The starting design was a nanobody of 125 residues, directed at a DUF4926 domain-containing protein from Mycobacteriaceae. Every structure and every verdict on binding here came from computation, not from measurement.

The target sequence, which may be one domain of the protein: MYAEHDVVVLTRDLPEEGLVAGDVGAVVGRYAAGGYEVEFTAADGSTIAVVTLASDDIRPRRRREILHVREVA

The starting nanobody: DVQLVESGGGSVQAGGSLRLSCAASGKTSSILAMGWFRQAPGKEREGVAAGPTLGDSTYYADSVKGRFTVSLDNAENTVYLQMNSLKPEDTALYYCAASGYFSARRFVPGQVDYWGQGTQVTVSS

Predicted structure:
């Protein structure tokens, strides 16, 4: 499914992490049982969150998507 | 569709140990994290310890580091909390909790999808 370094898009809100659906992250680890370690970073390089997610909680970028930015609080 | 049943609570003298267990049943494939919260009278429910069902990382509250150990047995869908060197301040109702995602950085009530009924731990001086 997803490999390390794949760019993924969050498909659900994670309000306790300050994340919303549509936020872009990177796969930084994967598990044989089908889960993924995903990192979300700010433009200054700081880590917003590192979370373990199911495959249904992420999706690939779509070919015709225009990427937008969201500033965290 | 997920039920969590705690056991192992009780009364103990300060310095003693207790081991809590929590078995999950039902649609357990939706669970990616299991752990423990506690609530003392007049205080907010706080995350104590948690681990993912996938991988090895763990969350511990600063107040319990070095004294409590969380472990998961995925074959039995069971999370354990080994509580050593117990203090009167550890007296609380302990809740098993399960979530559809895991963070090693925080374990807060808003993250929790399923709660147990709670088991009392009382530590006397």
């Amino acid at each position: 499914m997803y490999a390390e370094h794949d760019v993924v898009v969050l498909t659900r809100d994670l309000p306790e992490e300050g994340l919303v659906a549509g936020d872009v992250g990177a796969v930084v680890g994967r598990y044989a049982a089908g889960g993924y370690e995903v990192e979300f970073t700010a433009a200054d390089g700081s880590t917003i969150a590192v979370v373990t997610l199911a495959s249904d909680d992420i999706r690939p970028r779509r070919r015709r998507e225009i990427l937008h930015v969201r500033e965290v609080a | 569709d997920v039920q969590l049943v705690e056991s192992g609570g009780g009364s103990v003298q300060a310095g003693g140990s207790l081991r809590l267990s929590c078995a999950a049943s039902g649609k357990t494939s939706s669970i990616l994290a299991m752990g423990w919260f506690r609530q003392a009278p007049g205080k907010e429910r706080e995350g104590v310890a948690a681990g993912p069902t996938l991988g090895d990382s763990t969350y511990y509250a600063d107040s319990v580091k070095g004294r409590f150990t969380v472990s998961l047995d995925n074959a039995e869908n069971t999370v354990y909390l080994q509580m050593n060197s117990l203090k009167p301040e550890d007296t609380a109702l302990y809740y098993c909790a399960a979530s559809g995602y895991f963070s090693a950085r925080r374990f807060v009530p808003g993250q929790v999808d399923y709660w147990g009924q709670g088991t009392q731990v009382t530590v006397s001086s």

Residues are numbered sequentially along each chain, not by an antibody scheme. All three of the nanobody's CDR loops reached the target. From CDR1, Leu32 rested on the target's Thr52, Leu53 and Ala54, at the end of a strand. From CDR2, Leu54 lay against the target's Tyr31, on another strand.

CDR3 supplied the rest. Its Tyr101 packed against the target's Leu14, Glu17 and Val51 and hydrogen-bonded to Glu17, while Phe102 made a backbone-to-backbone hydrogen bond with the target's Thr52. Arg106 formed a salt bridge with the same Glu17, and Val108 leaned on the neighboring Glu16. Both glutamates belong to a helix of the target. Each candidate carried a mutation in the binder and was compared with the best design so far.

The bottom line on G55T was far poorer predicted binding. Gly55, in CDR2, had only grazed the target's Tyr31, and with threonine there the binder had no reliable modelled pose. Glycine can adopt backbone angles and fit spaces that other residues cannot, so it may have mattered for the shape of the loop more than for any contact.

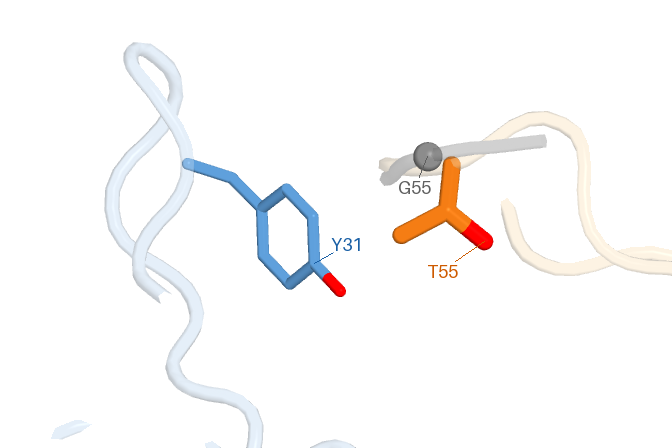
G55T beside the target's Tyr31, with the old side chain in gray, the new one in orange and target residues in blue. Here and below, any dashes link polar atoms that lie close in one sampled model; the discussion ignores those that don't recur across predictions.

R106Y was evaluated for its effect on binding, and the prediction was strongly unfavorable. Arg106 in CDR3 had lain against the target's Glu17 and paired with its negative charge. Tyrosine is large and can donate a hydrogen bond, but it cannot form that salt bridge, which is a likely reason that no convincing complex emerged.

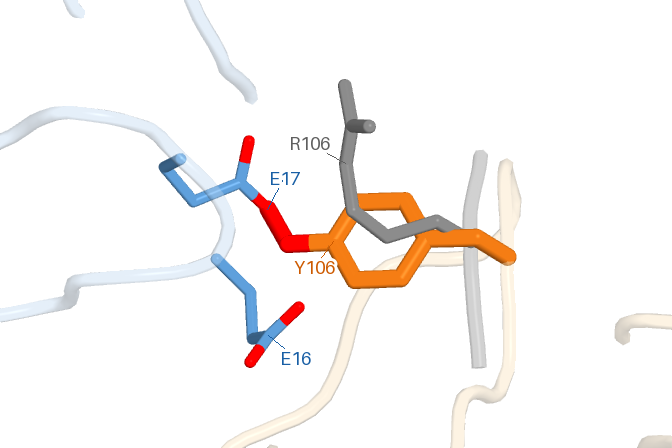
R106Y with the target's Glu16 and Glu17.

G55P altered the binder's CDR2, and its predicted grip loosened sharply. The light touch of Gly55 on the target's Tyr31 gave way to a pose too uncertain to interpret. Proline swaps the most flexible backbone for the most restricted one, so this result also suggested a loop that depended on glycine.

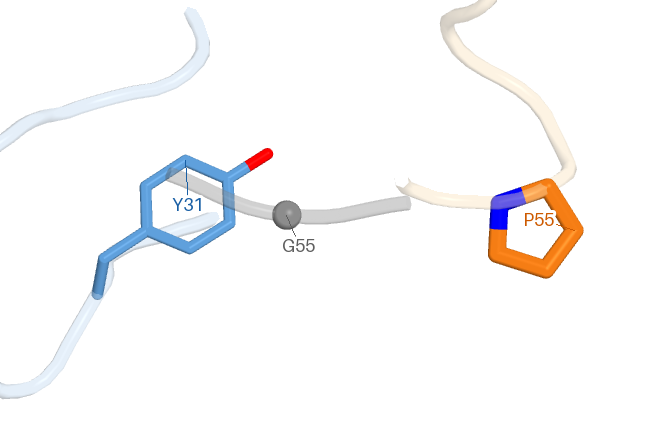
G55P laid onto the earlier design's pose, near the target's Tyr31.

L54P probably impaired binding badly, according to the prediction. The binder's Leu54 had offered a hydrophobic surface to the ring of the target's Tyr31, and the proline variant could not be placed with any certainty. Proline has less reach and also constrains the backbone, and either change could have upset this part of CDR2.

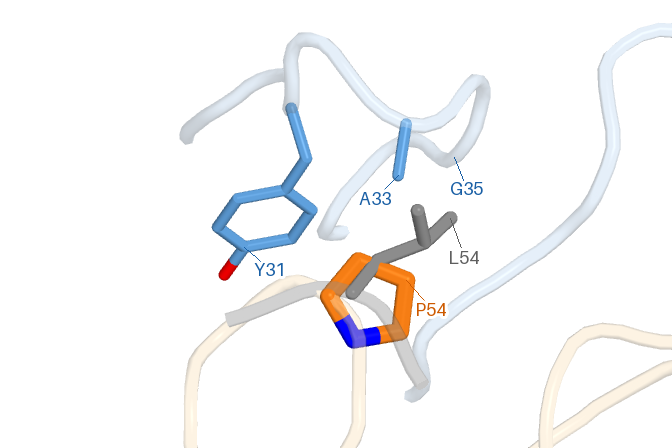
L54P with the target's Tyr31, Ala33 and Gly35.

For the R105P variant, predicted affinity declined steeply. Arg105 in CDR3 had merely brushed the target's Thr47 and Ile48, yet its replacement left no trustworthy pose. Such faint contacts do not explain the loss, though a proline right beside the binder's Arg106 might have distorted the loop.

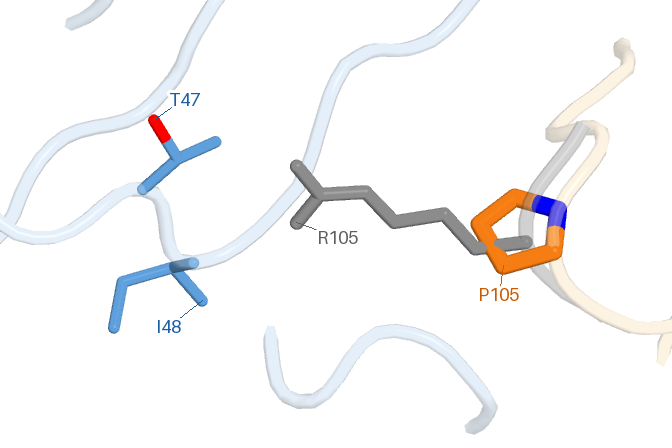
R105P near the target's Thr47 and Ile48.

With R105L, the verdict was much weaker predicted binding. Leucine might seem a reasonable neighbor for the target's Thr47 and Ile48, which the arginine had hardly reached, but the binder again found no dependable placement. Leucine lacks proline's backbone restrictions, so one possibility was that this position favored a polar side chain.

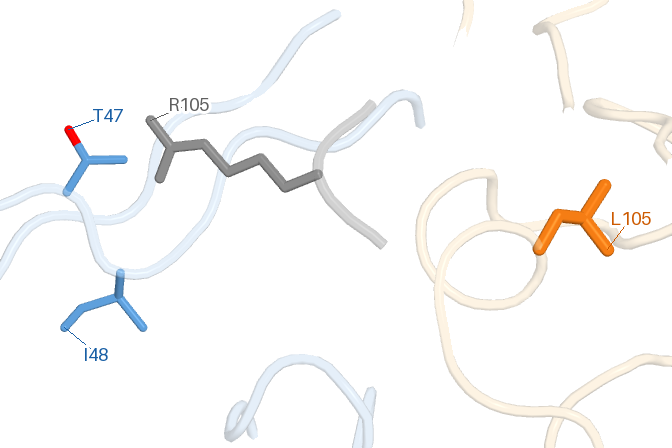
R105L laid onto the earlier design's pose, with the target's Thr47 and Ile48.

When F102L was assessed, the computed call was heavily unfavorable. Phe102 in CDR3 had hydrogen-bonded to the target's Thr52 through the backbone, something leucine could in principle do too. Even so, the variant gave no credible complex. The aromatic ring may have helped hold the loop in position for that bond.

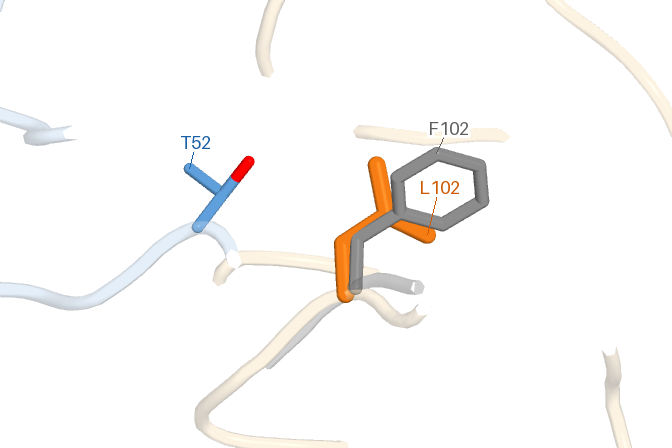
F102L beside the target's Thr52.

S99A removed a hydroxyl from CDR3, and the modelled grip tightened. Neither the serine nor the alanine made steady contact with the target, so the contacts offer no explanation, although an effect on the loop's own conformation is conceivable. The mutation was kept, and this candidate became the best design so far.

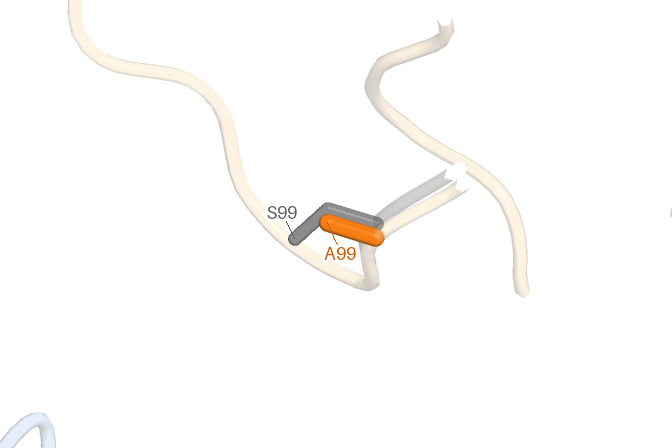
S99A, with no target residue close enough to be drawn.

V108S probably improved binding, going by the prediction. Val108 in CDR3 had packed against the target's Glu16, and serine did the same. A small polar side chain is plausibly a better neighbor for a charged glutamate than a hydrophobic one, though no new hydrogen bond appeared. The best design so far now carried S99A+V108S.

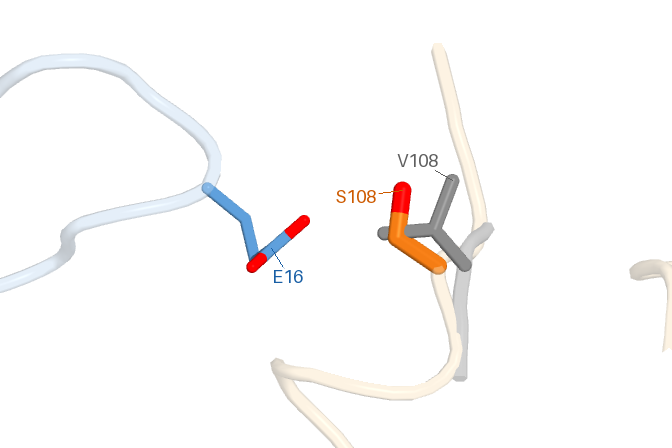
V108S next to the target's Glu16.

For Y101R, computed affinity fell a long way. By this stage the binder's Tyr101 touched the target's Leu53 as well as Leu14, Glu17 and Val51, and it still hydrogen-bonded to Glu17. Arginine could in theory pair with that glutamate, but the variant had no well-defined pose. A flexible, charged side chain was presumably a poor substitute for a ring among those hydrophobic residues.

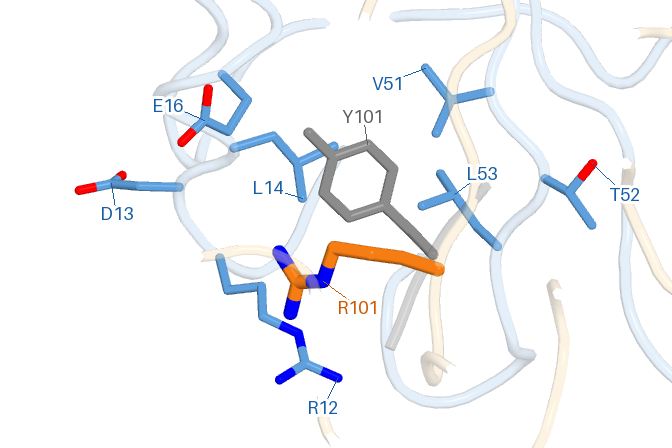
Y101R among target residues including Arg12, Leu14, Glu16, Val51 and Leu53.

The upshot of P52N was greatly improved predicted binding. The binder's Pro52, in CDR2, had made no lasting contact with the target. Asparagine hydrogen-bonded to both the target's Tyr31 and its Thr52, and packed against the latter. The binder's Phe102 also came to rest on Thr52, and Leu32 regained its contact there, which had lapsed since the starting design.

An asparagine amide can both donate and accept hydrogen bonds, which suits two hydroxyl-bearing partners. The gain likely came from linking these two target residues and drawing the other loops into closer contact. The mutation was carried forward, making S99A+V108S+P52N the best design so far.

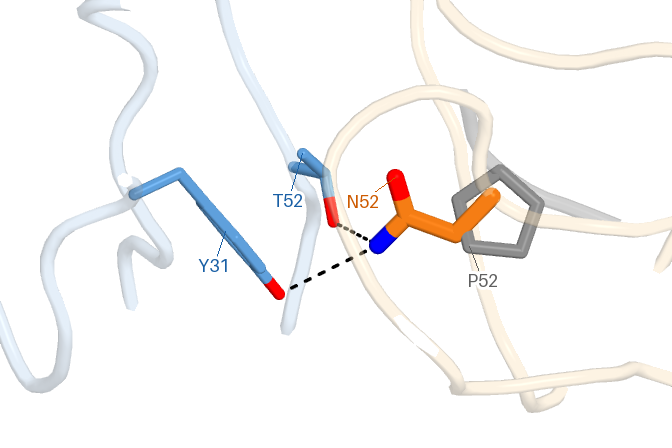
P52N with the target's Tyr31 and Thr52.

Y101F was put to the same evaluation, and the prediction came back strongly unfavorable. Phenylalanine retains the ring that had lain against the target's Leu14, Val51 and Leu53, and lacks only the hydroxyl. That was enough to leave the binder without a reliable pose, which points to the hydrogen bond with the target's Glu17 as an important anchor.

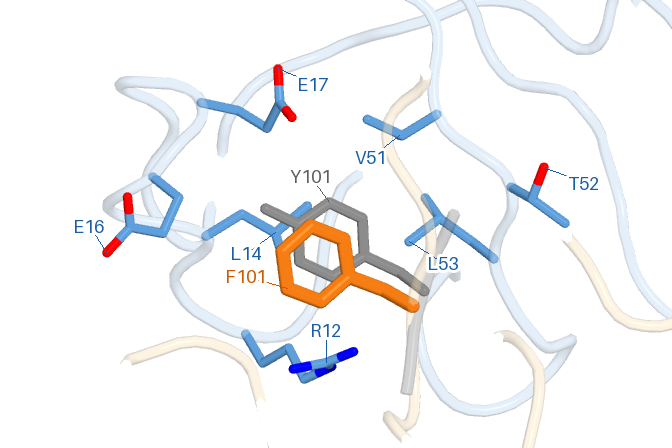
Y101F with nearby target residues, including Leu14, Glu17, Val51 and Leu53.

The binder was altered by Y101S, and its predicted hold slackened greatly. Serine only skimmed the target's Arg12, Leu14, Val51, Thr52 and Leu53, and the tyrosine's bond to Glu17 was gone. Elsewhere, the binder's Arg106 picked up contact with the target's Glu16, while Asn52 stopped packing on the target's Thr52. A hydroxyl evidently did little without the ring to carry it out to Glu17 and fill the space along the way.

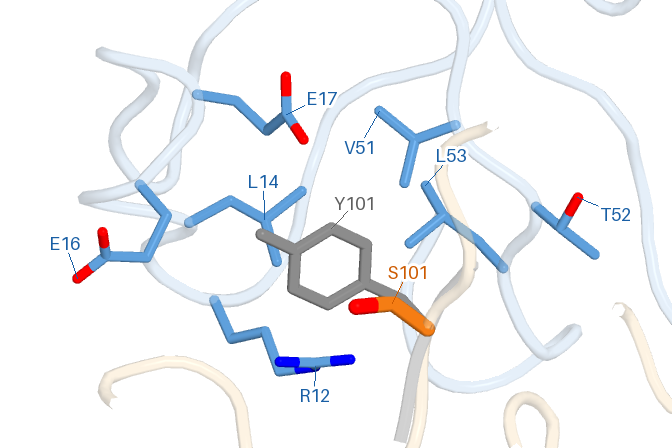
Y101S amid target residues including Arg12, Leu14, Glu17, Val51 and Leu53.

R105N probably made little difference to predicted binding, and it was not kept. The binder's Arg105 had been loosely touching the target's stretch from Thr47 to Val50, whereas asparagine made no persistent contact at all. Neither those contacts nor the positive charge seemed necessary. This fitted a preference for polar residues, but proline and leucine had been tried on an earlier design, so the comparison was imperfect.

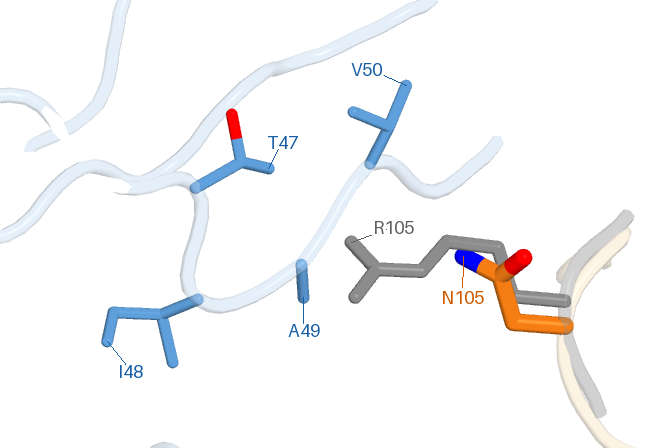
R105N near the target's Thr47, Ile48, Ala49 and Val50.

For the L54I variant, predicted affinity held about steady. Isoleucine preserved the leucine's packing on the target's Tyr31 and also reached Ala33, Gly35 and Thr52, while the binder's Leu32 lost its contact with that threonine. This CDR2 position seemed to accept either of these similarly sized hydrophobic side chains, though it had not accepted proline. Touching more residues brought no clear gain, and leucine stayed.

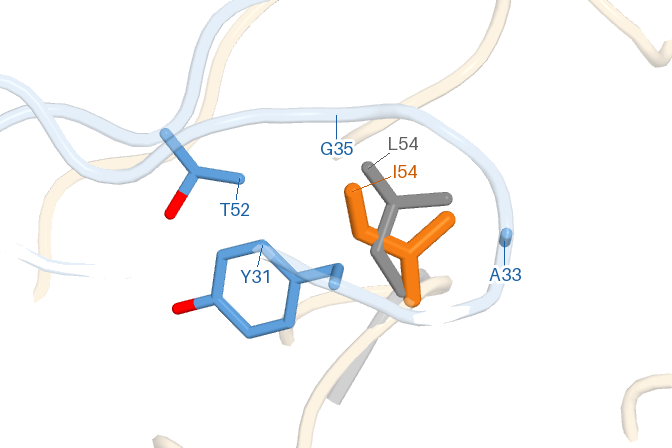
L54I with the target's Tyr31, Ala33, Gly35 and Thr52.

Y101A came down to far poorer predicted binding. In place of the tyrosine's broad packing and its bond to the target's Glu17, alanine made only glancing contact with Arg12, Val51, Thr52 and Leu53. The binder's Leu32 also slipped off the target's Thr52. Together with the arginine, phenylalanine and serine results, this suggested that the site needed the ring and the hydroxyl together.

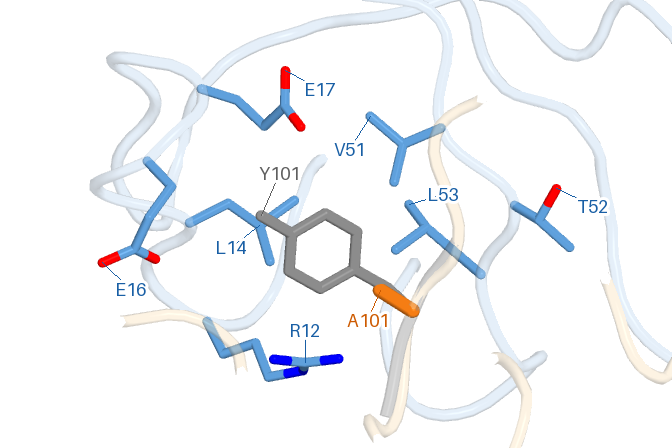
Y101A with surrounding target residues, including Arg12, Glu17, Val51, Thr52 and Leu53.

R106I was evaluated next, and the computed effect on binding was very unfavorable. Isoleucine scarcely reached the target's Glu16 and Glu17, and the arginine's salt bridge disappeared. The contacts of CDR3 were reshuffled: Ser103 hydrogen-bonded to Glu17, and Arg105 formed a salt bridge with it and a hydrogen bond to the backbone of Glu16.

Meanwhile, the binder's Tyr101 lost both its packing and its bond to Glu17, and Ser108 came away from Glu16. The substitute salt bridge did not make up for this. As with tyrosine at position 106, the likely lesson was that the charge belonged at this particular spot, where it could share Glu17 with Tyr101.

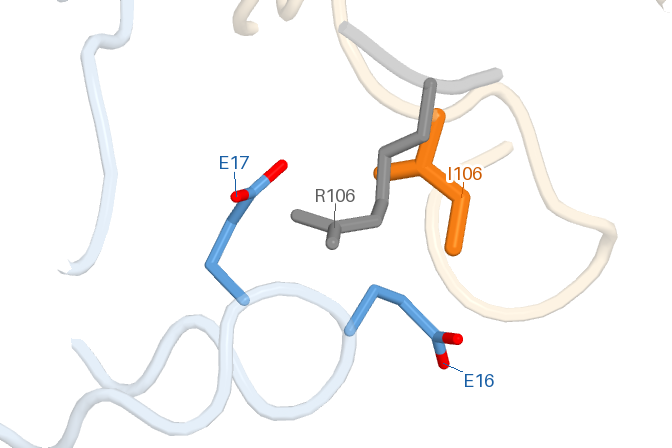
R106I beside the target's Glu16 and Glu17.

G55F placed a ring in CDR2, and the binder's predicted grip became far looser. Phenylalanine did pack against the target's Tyr31, which glycine had only just touched. However, the binder's Asn52 lost its hydrogen bond to Tyr31 and its packing on the target's Thr52. Threonine, proline and phenylalanine had all fared badly here, suggesting that the loop needed glycine's small size or flexibility to sit properly.

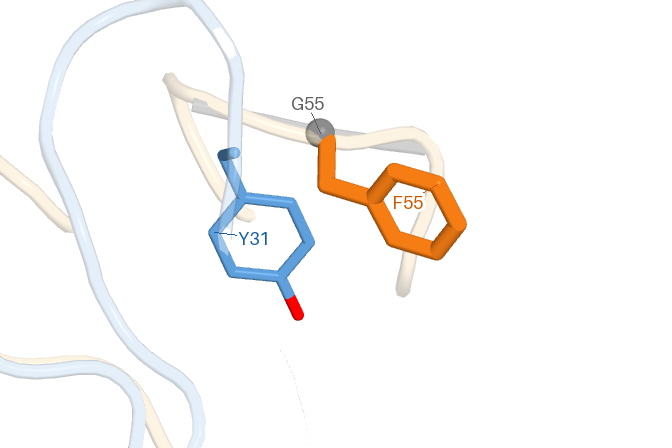
G55F against the target's Tyr31.

S57Y was predicted to impair binding. Ser57 in CDR2 had been at the fringe of the target's Tyr31, and the new tyrosine packed against it. At the same time, the binder's Leu32 lost contact with the target's Thr52, and Tyr101 with the target's Leu53. The larger side chain may have nudged the nanobody out of its best position, and serine was retained.

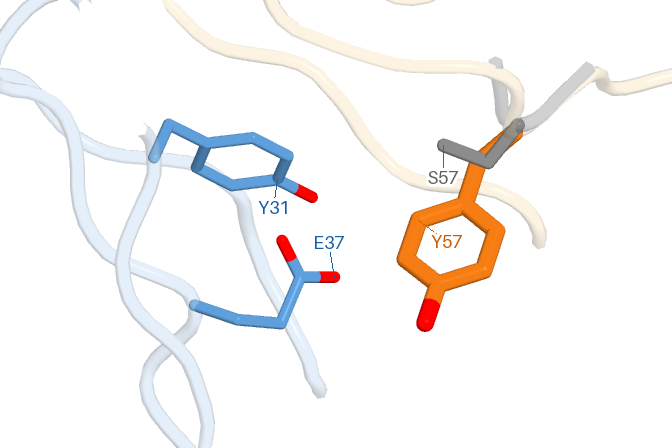
S57Y with the target's Tyr31 and Glu37.

The best design overall was P52N+S99A+V108S. It was predicted to bind far better than the starting nanobody, with a confidently modelled interface, and P52N was its largest single step.

The final sequence: DVQLVESGGGSVQAGGSLRLSCAASGKTSSILAMGWFRQAPGKEREGVAAGNTLGDSTYYADSVKGRFTVSLDNAENTVYLQMNSLKPEDTALYYCAAAGYFSARRFSPGQVDYWGQGTQVTVSS

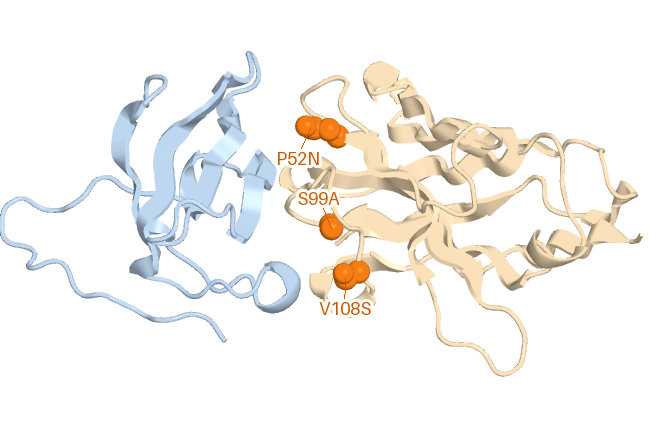
The whole final complex, with the target in pale blue, the binder in pale orange and the side chains that differ from the start as orange spheres.

For this target, the predictions favor a binder that engages Glu17 in two ways. One is a tyrosine at binder position 101, with its hydroxyl on the glutamate and its ring against the target's Leu14, Val51 and Leu53. The other is an arginine at 106 to supply the salt bridge. Beside the target's Glu16, which the binder's Gln111 also contacted in the final design, they prefer serine to valine at 108.

On the strands, they favor an asparagine at binder position 52, hydrogen-bonded to the target's Tyr31 and Thr52, and a phenylalanine at 102 that meets Thr52 through both backbone and packing. The binder's Leu32, which was never varied, covered the target's Thr52 to Ala54, and either leucine or isoleucine served at binder position 54 against Tyr31. Away from direct contact, alanine is preferred to serine at 99.

The predictions argue against replacing the binder's Tyr101, Arg106 or Gly55, putting proline at 54 or 105, using leucine at 102 or 105, or crowding the target's Tyr31 with aromatic rings from 55 or 57. In these models, an added contact paid off only when the existing anchors stayed in place.